The target is the hydrogenase maturation factor HypA from Alphaproteobacteria.

Target sequence: MHELALARSLTEMVDEYAAKRGVTQIKQVNIRLGTLSGMTRALHFCFGSASKGTSCEGALLNIIEIPITLYCRHCNDVKHPSGRYNFRCPDCGMPTPDLVTGRETELVSIELYGTNCLASEPSYTNY

Starting nanobody, numbered sequentially along its chain: DVQLQASGGGSVQAGGSLRLSCVASQNNFRFYVAGWYRQVPGSQRERVALIRGDRADYAGSVEGRFTISRDNAKNSIYLQMNNLKPEDSAVYYCRAIADHDYWGQGTQVTVSS

All structures and binding effects described here are predicted by computation, and none is measured in a laboratory.

## Variant 1

What does R30→K/R95→G, in the binder's CDR1 and CDR3, do to the starting design?

Prediction: The variant is predicted to bind far worse and has no reliable pose. Binder R30 only grazes target V108 and S120, but binder R95 forms a salt bridge with target D77. Glycine cannot supply that charge, making it the likelier culprit. The start remains the incumbent.

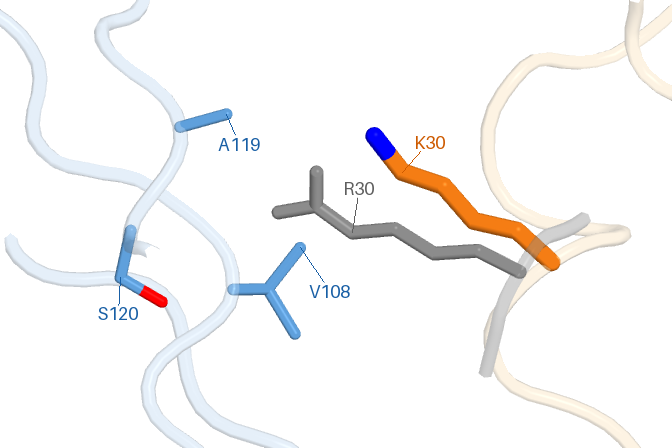
R30→K on the earlier pose near target V108, A119 and S120, with the old side chain gray, the new one orange and target residues blue. These views use one predicted model apiece and draw its polar contacts as dashes; some don't hold up in repeat predictions, and the text doesn't count them.

## Variant 2

How does I97→Y/D99→I in CDR3 fare?

Prediction: It is predicted to bind far worse, with no dependable placement. Binder I97 rests against target V78, while binder D99 skims target E65, I66 and P67. Tyrosine may be too bulky at 97, though either mutation could be responsible.

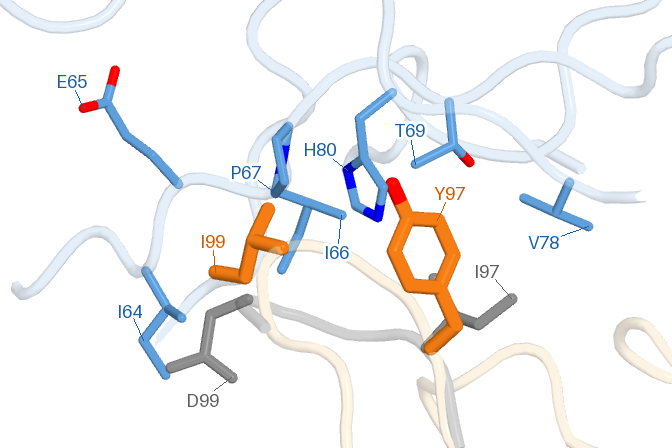
I97→Y/D99→I on the earlier pose, near target I66, P67 and V78.

## Variant 3

What follows from A98→V/D99→R, also in CDR3?

Prediction: This pair is predicted to bind far worse, and its position is uncertain. Both original residues lie lightly against target I66 and P67. Such faint contacts do not explain the result, although added bulk or reversed charge could disturb the loop.

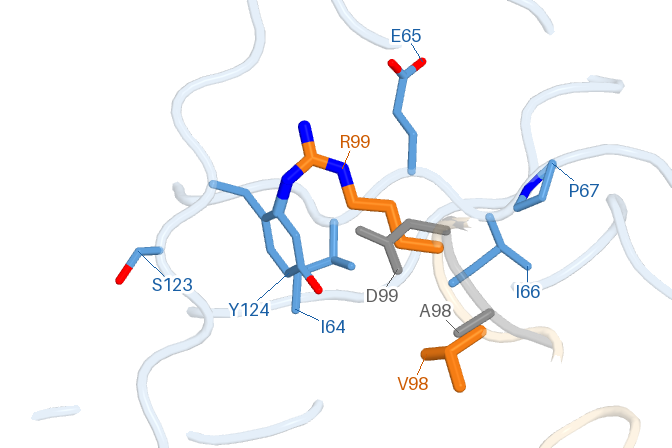
A98→V/D99→R near target E65, I66 and P67.

## Variant 4

What about larger rings in CDR1 and CDR3, with F31→W/D99→Y?

Prediction: The variant is predicted to bind worse. Binder F31 lies against target R32, E106 and V108, with a backbone hydrogen bond to target R32, whereas tryptophan keeps no stable contact. Binder Y99 meets target I66, but the pose moves and binder R47 loses target Y71. New contacts from binder R30 and Y32 apparently do not compensate.

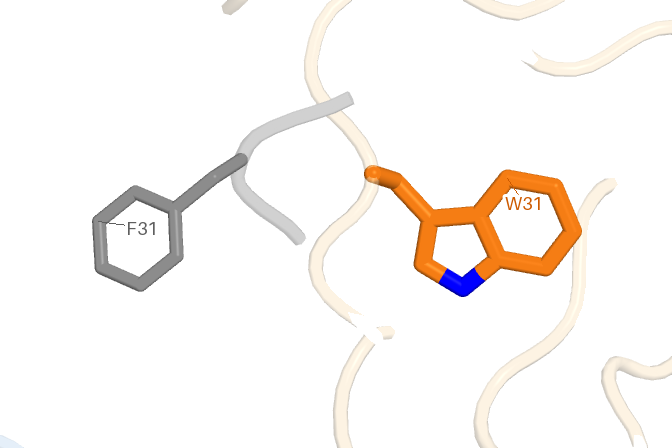
F31→W with the old binder laid onto the new pose, and no target residue close enough to draw.

## Variant 5

How does F31→Y/D101→L compare with the start?

Prediction: It is predicted to bind far worse, and no trustworthy pose emerges. Leucine cannot make the hydrogen bond from binder D101, in CDR3, to target H80. The added hydroxyl at binder 31 may also fit poorly against the target.

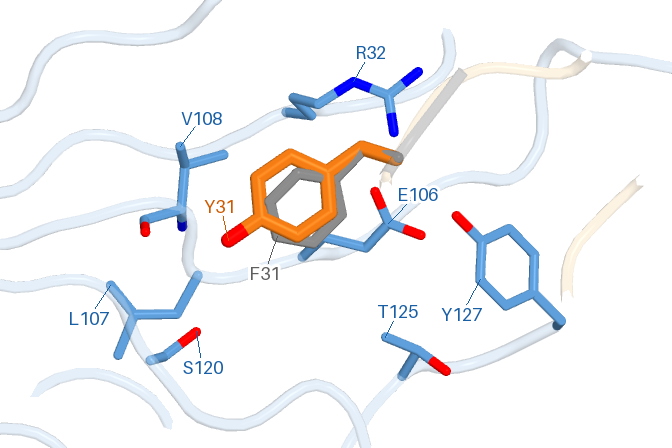
F31→Y on the earlier pose, near target R32, E106 and V108.

## Variant 6

What happens when I97→S/A98→F redistributes bulk within CDR3?

Prediction: The result is predicted to bind worse, without a settled pose. Serine removes most of the side chain that meets target V78, while phenylalanine may crowd target I66 and P67, which alanine only brushes.

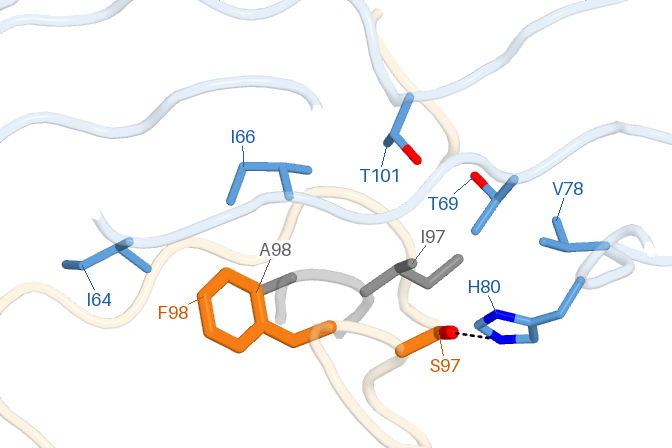
I97→S/A98→F near target I66, T69 and V78.

## Variant 7

What does R30→Y/R52→Y do in CDR1 and CDR2?

Prediction: The variant is predicted to bind far better and becomes the incumbent. Binder 52 gives up a salt bridge with target D98, keeps target V100 and adds packing against target Y71, nonpolar surfaces that suit a ring. Binder Y30 only grazes target R32.

The pose shifts, and binder F31 loses target R32 and E106. The unmutated binder Y32 now hydrogen-bonds to target R32 and packs against it and target I66. This rearrangement may drive the gain, which cannot be assigned to either mutation alone.

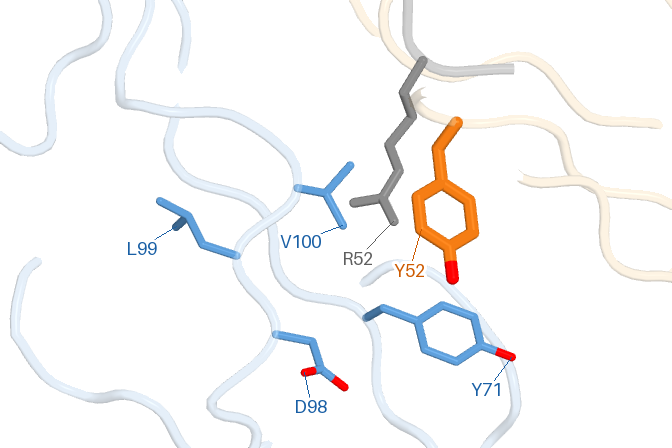
R52→Y near target Y71, D98 and V100.

## Variant 8

With both tyrosines carried forward, how does F29→I/G53→N fare?

Prediction: It is predicted to bind better and takes over as the incumbent. Binder 29, in CDR1, has no lasting target contact before or after. Binder N53, in CDR2, newly brushes target L99 and V100, while binder L50 loses its packing against target D77. These contacts hardly explain the gain, which may involve loop shape.

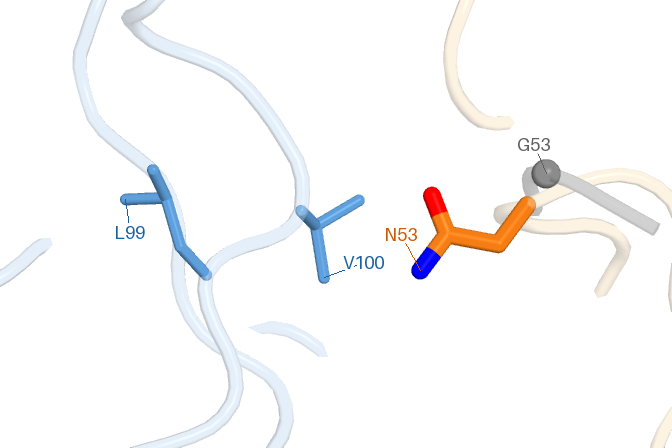
G53→N beside target L99 and V100.

## Variant 9

What does Y32→D/Y52→F do to this incumbent, with its four mutations?

Prediction: The variant is predicted to bind far worse. In the incumbent, binder Y32 hydrogen-bonds to target R32 and E106 and packs against both, plus target I66, T101 and E104. Aspartate offers only a salt bridge with target R32. Binder F52 retains target Y71 and V100, so the lost ring at 32 is the likelier cause.

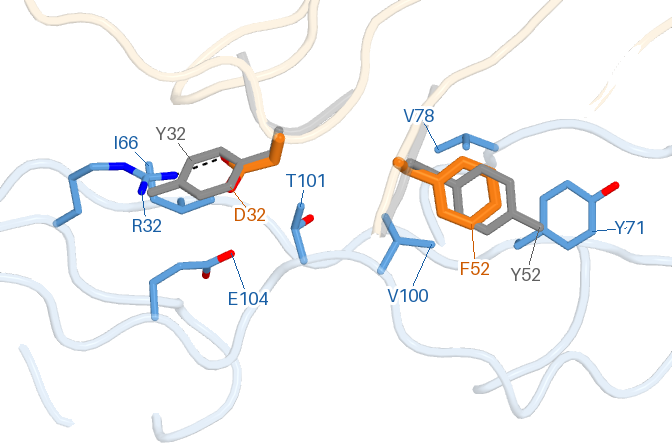
Y32→D/Y52→F near target R32, I66, Y71 and V100.

## Variant 10

How do the amides of Y32→N/D57→N compare?

Prediction: This design is predicted to bind far worse. Binder N32 scarcely reaches target R32 and E106, and in CDR2, binder 57 loses its hydrogen bond to target Y71. Binder V33 and I97 also slip off target V78 and T69, respectively. A short polar group seems a poor substitute for tyrosine's broad face.

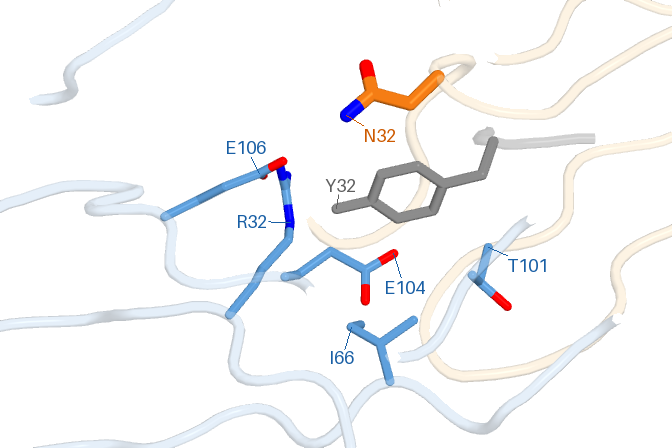
Y32→N near target R32, I66 and E106.

## Variant 11

What follows from L50→K/R95→S in CDR2 and CDR3?

Prediction: The pair is predicted to bind far worse. Binder L50 packs against target Y71 and V78. Lysine keeps target V78 and takes over the salt bridge to target D77 that binder 95 abandons. However, binder Y37 loses target D77, and binder Y32 loses its hydrogen bond to target R32. Relocating the positive charge apparently cannot preserve the surrounding network.

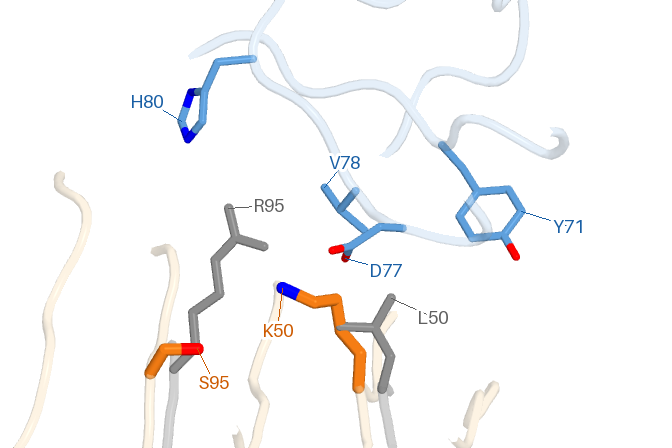
L50→K/R95→S near target Y71, D77 and V78.

## Variant 12

What is the effect of Y30→G/Y32→H in CDR1?

Prediction: The variant is predicted to bind worse. Glycine gives up the packing that binder Y30 makes against target R32 in the incumbent. Histidine still hydrogen-bonds to and lies against that arginine, but misses tyrosine's other partners, and the pose moves. Keeping a ring may explain the milder decline than with aspartate or asparagine, though the accompanying mutations differ.

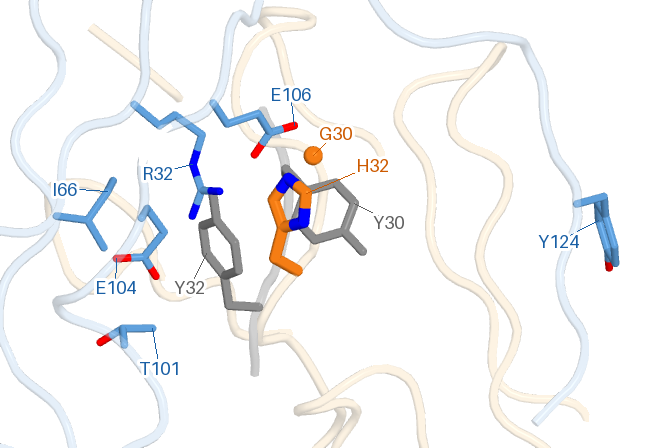
Y30→G/Y32→H near target R32, I66 and E106.

## Variant 13

How does Y52→K/D99→V fare?

Prediction: It is predicted to bind far worse. Binder 52 trades packing against target Y71 and V100 for a hydrogen bond to the target V100 backbone and a salt bridge with target E104. Binder 99 leaves target I64 and merely skims target P67. In the altered pose, binder Y32 hydrogen-bonds to target E104 instead of target R32 and E106. The new polar links seem not to repay the lost fit.

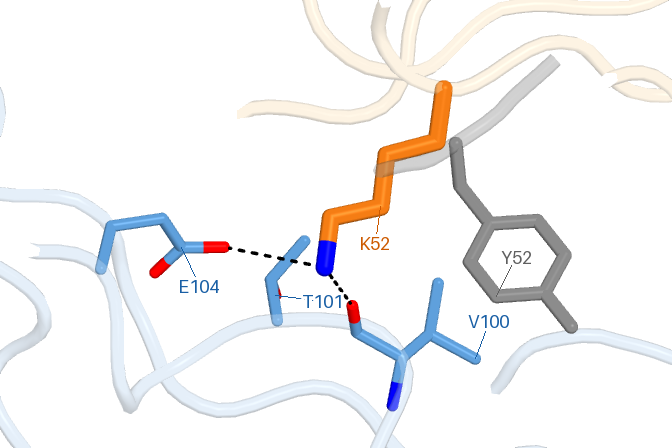
Y52→K near target V100, T101 and E104, with the old binder laid onto the new pose.

## Variant 14

What does I97→L/D99→Y do in CDR3?

Prediction: This variant is predicted to bind far worse. Binder 97 moves from target T69 to target V78 and H80. Binder 99 leaves target I64 to lie against target E65 and hydrogen-bond to its backbone. Binder L50 also loses target Y71. The exchanges do not clearly explain so large a decline.

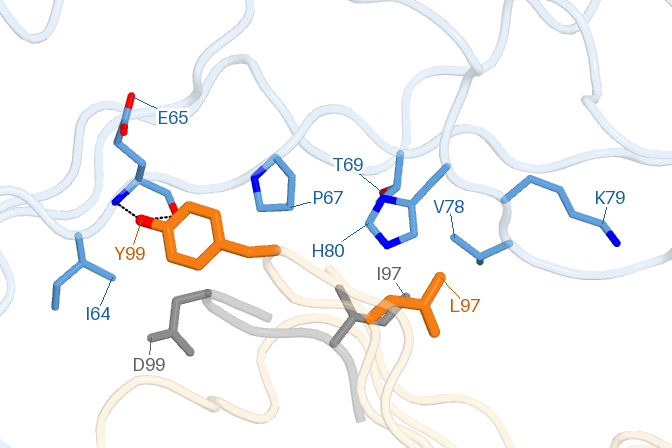
I97→L/D99→Y near target I64, E65, T69, V78 and H80.

## Variant 15

What happens with D57→E/D101→H?

Prediction: The design is predicted to bind far worse. The longer glutamate loses the hydrogen bond to target Y71, suggesting that reach matters as well as charge. Binder H101 still hydrogen-bonds to target H80 but no longer packs against it. The pose changes, and although binder R47 gains a salt bridge with target D77, binder Y37 loses that residue.

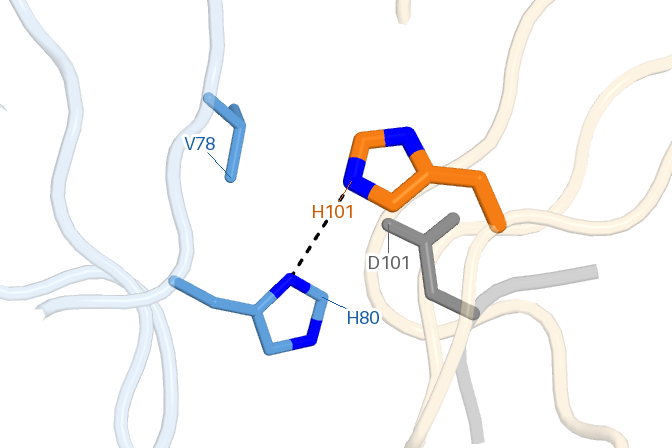
D101→H near target V78 and H80.

## Variant 16

How does L50→Y/D101→N compare with the incumbent?

Prediction: It is predicted to bind far worse. Binder Y50 keeps target V78 but loses target Y71, and binder N101 makes only glancing contact with target H80. The binder repositions, breaking the hydrogen bonds from its Y32 to target R32 and E106. Extra bulk at 50 and lost charge at 101 are both plausible causes.

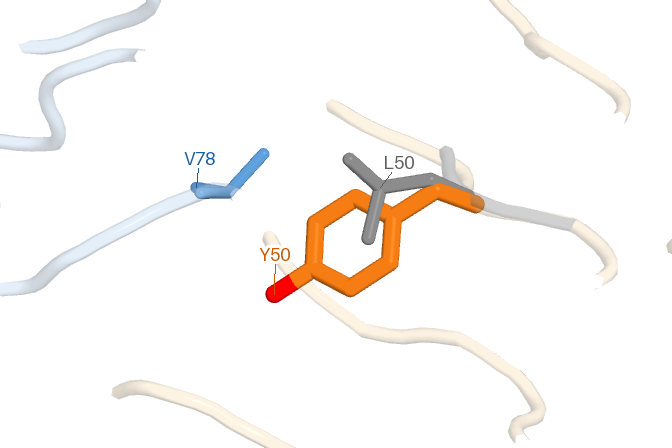
L50→Y beside target V78, with the old binder laid onto the new pose.

## Variant 17

What is the effect of A56→I/D99→S, in CDR2 and CDR3?

Prediction: The variant is predicted to bind about as well as the incumbent, which stays in place. Binder 56 has no sustained target contact in either form. Binder S99 trades packing against target I64 for light contact along target I64 to P67, while binder N53 settles against target V100. The charge at 99 therefore looks dispensable.

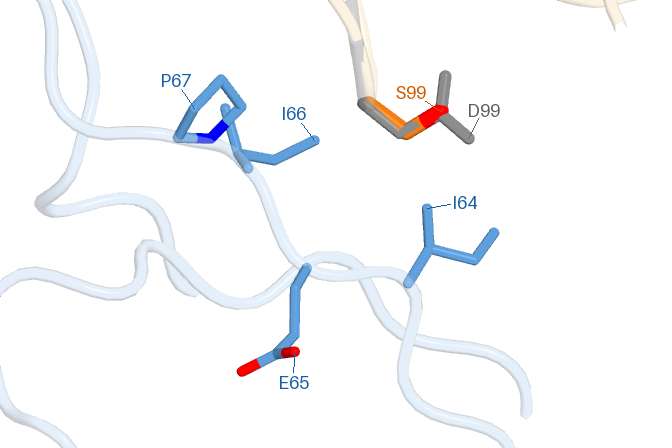
D99→S beside target I64, E65, I66 and P67.

## Variant 18

What follows from Y32→K/L50→V?

Prediction: The pair is predicted to bind far worse. Binder K32 leaves tyrosine's site, forming a salt bridge with target E104 and contacting target V100, including a backbone hydrogen bond. The shorter binder V50 keeps target Y71 but loses target V78. As the pose shifts, binder Y52 moves from target V100 to D98, and binder D57 loses its hydrogen bond. A new charge pair again seems unable to replace broad packing.

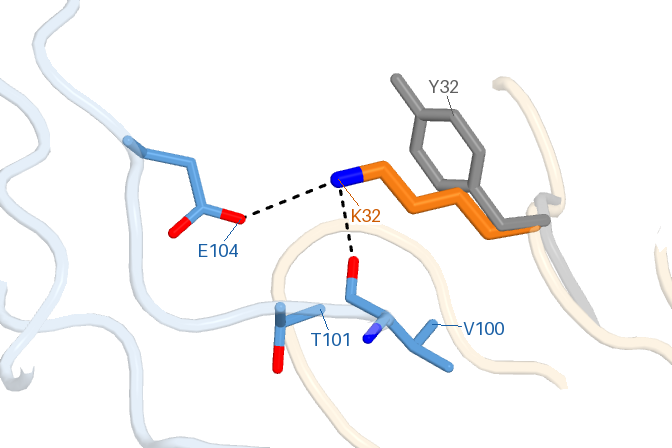
Y32→K near target V100, T101 and E104, with the old binder laid onto the new pose.

## The best design

Variant 8 is best overall, carrying F29→I/R30→Y/R52→Y/G53→N. It is predicted to bind far better than the start, and its interface is modelled with confidence.

Final sequence: DVQLQASGGGSVQAGGSLRLSCVASQNNIYFYVAGWYRQVPGSQRERVALIYNDRADYAGSVEGRFTISRDNAKNSIYLQMNNLKPEDSAVYYCRAIADHDYWGQGTQVTVSS

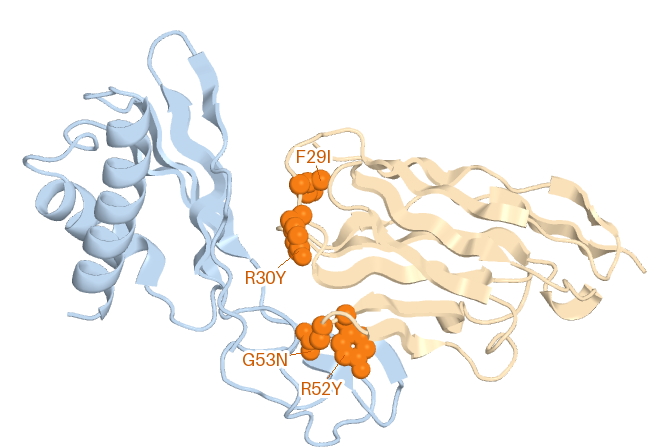
The final complex, with the target pale blue, the binder pale orange and side chains that differ from the start as orange spheres.

## What the target wants

Since mutations come in pairs, preferences at single positions are inferences. The predictions favor tyrosine at binder 32, spanning target R32, I66, T101, E104 and E106, with binder Y30 also against target R32. They favor an aromatic ring at binder 52 against target Y71 and V100. Medium-sized aliphatic side chains complete the packing: binder L50 on target Y71 and V78, binder V33 on target V78, and binder I97 on target T69.

The favored polar contacts join binder R95 and framework Y37 to target D77, binder framework R47 to the target N76 backbone, binder D57 to target Y71, and binder D101 to target H80. Binder 99 appears to suit a small polar residue, aspartate or serine, and binder 56 seems tolerant.

The predictions argue against trading the rings at binder 32 or 52 for charges, removing binder R95, or enlarging binder 98 or 99. Even conservative swaps at binder 50, 57, 97 and 101 appear only in variants predicted to bind far worse, so the modelled interface favors keeping those side chains as they are.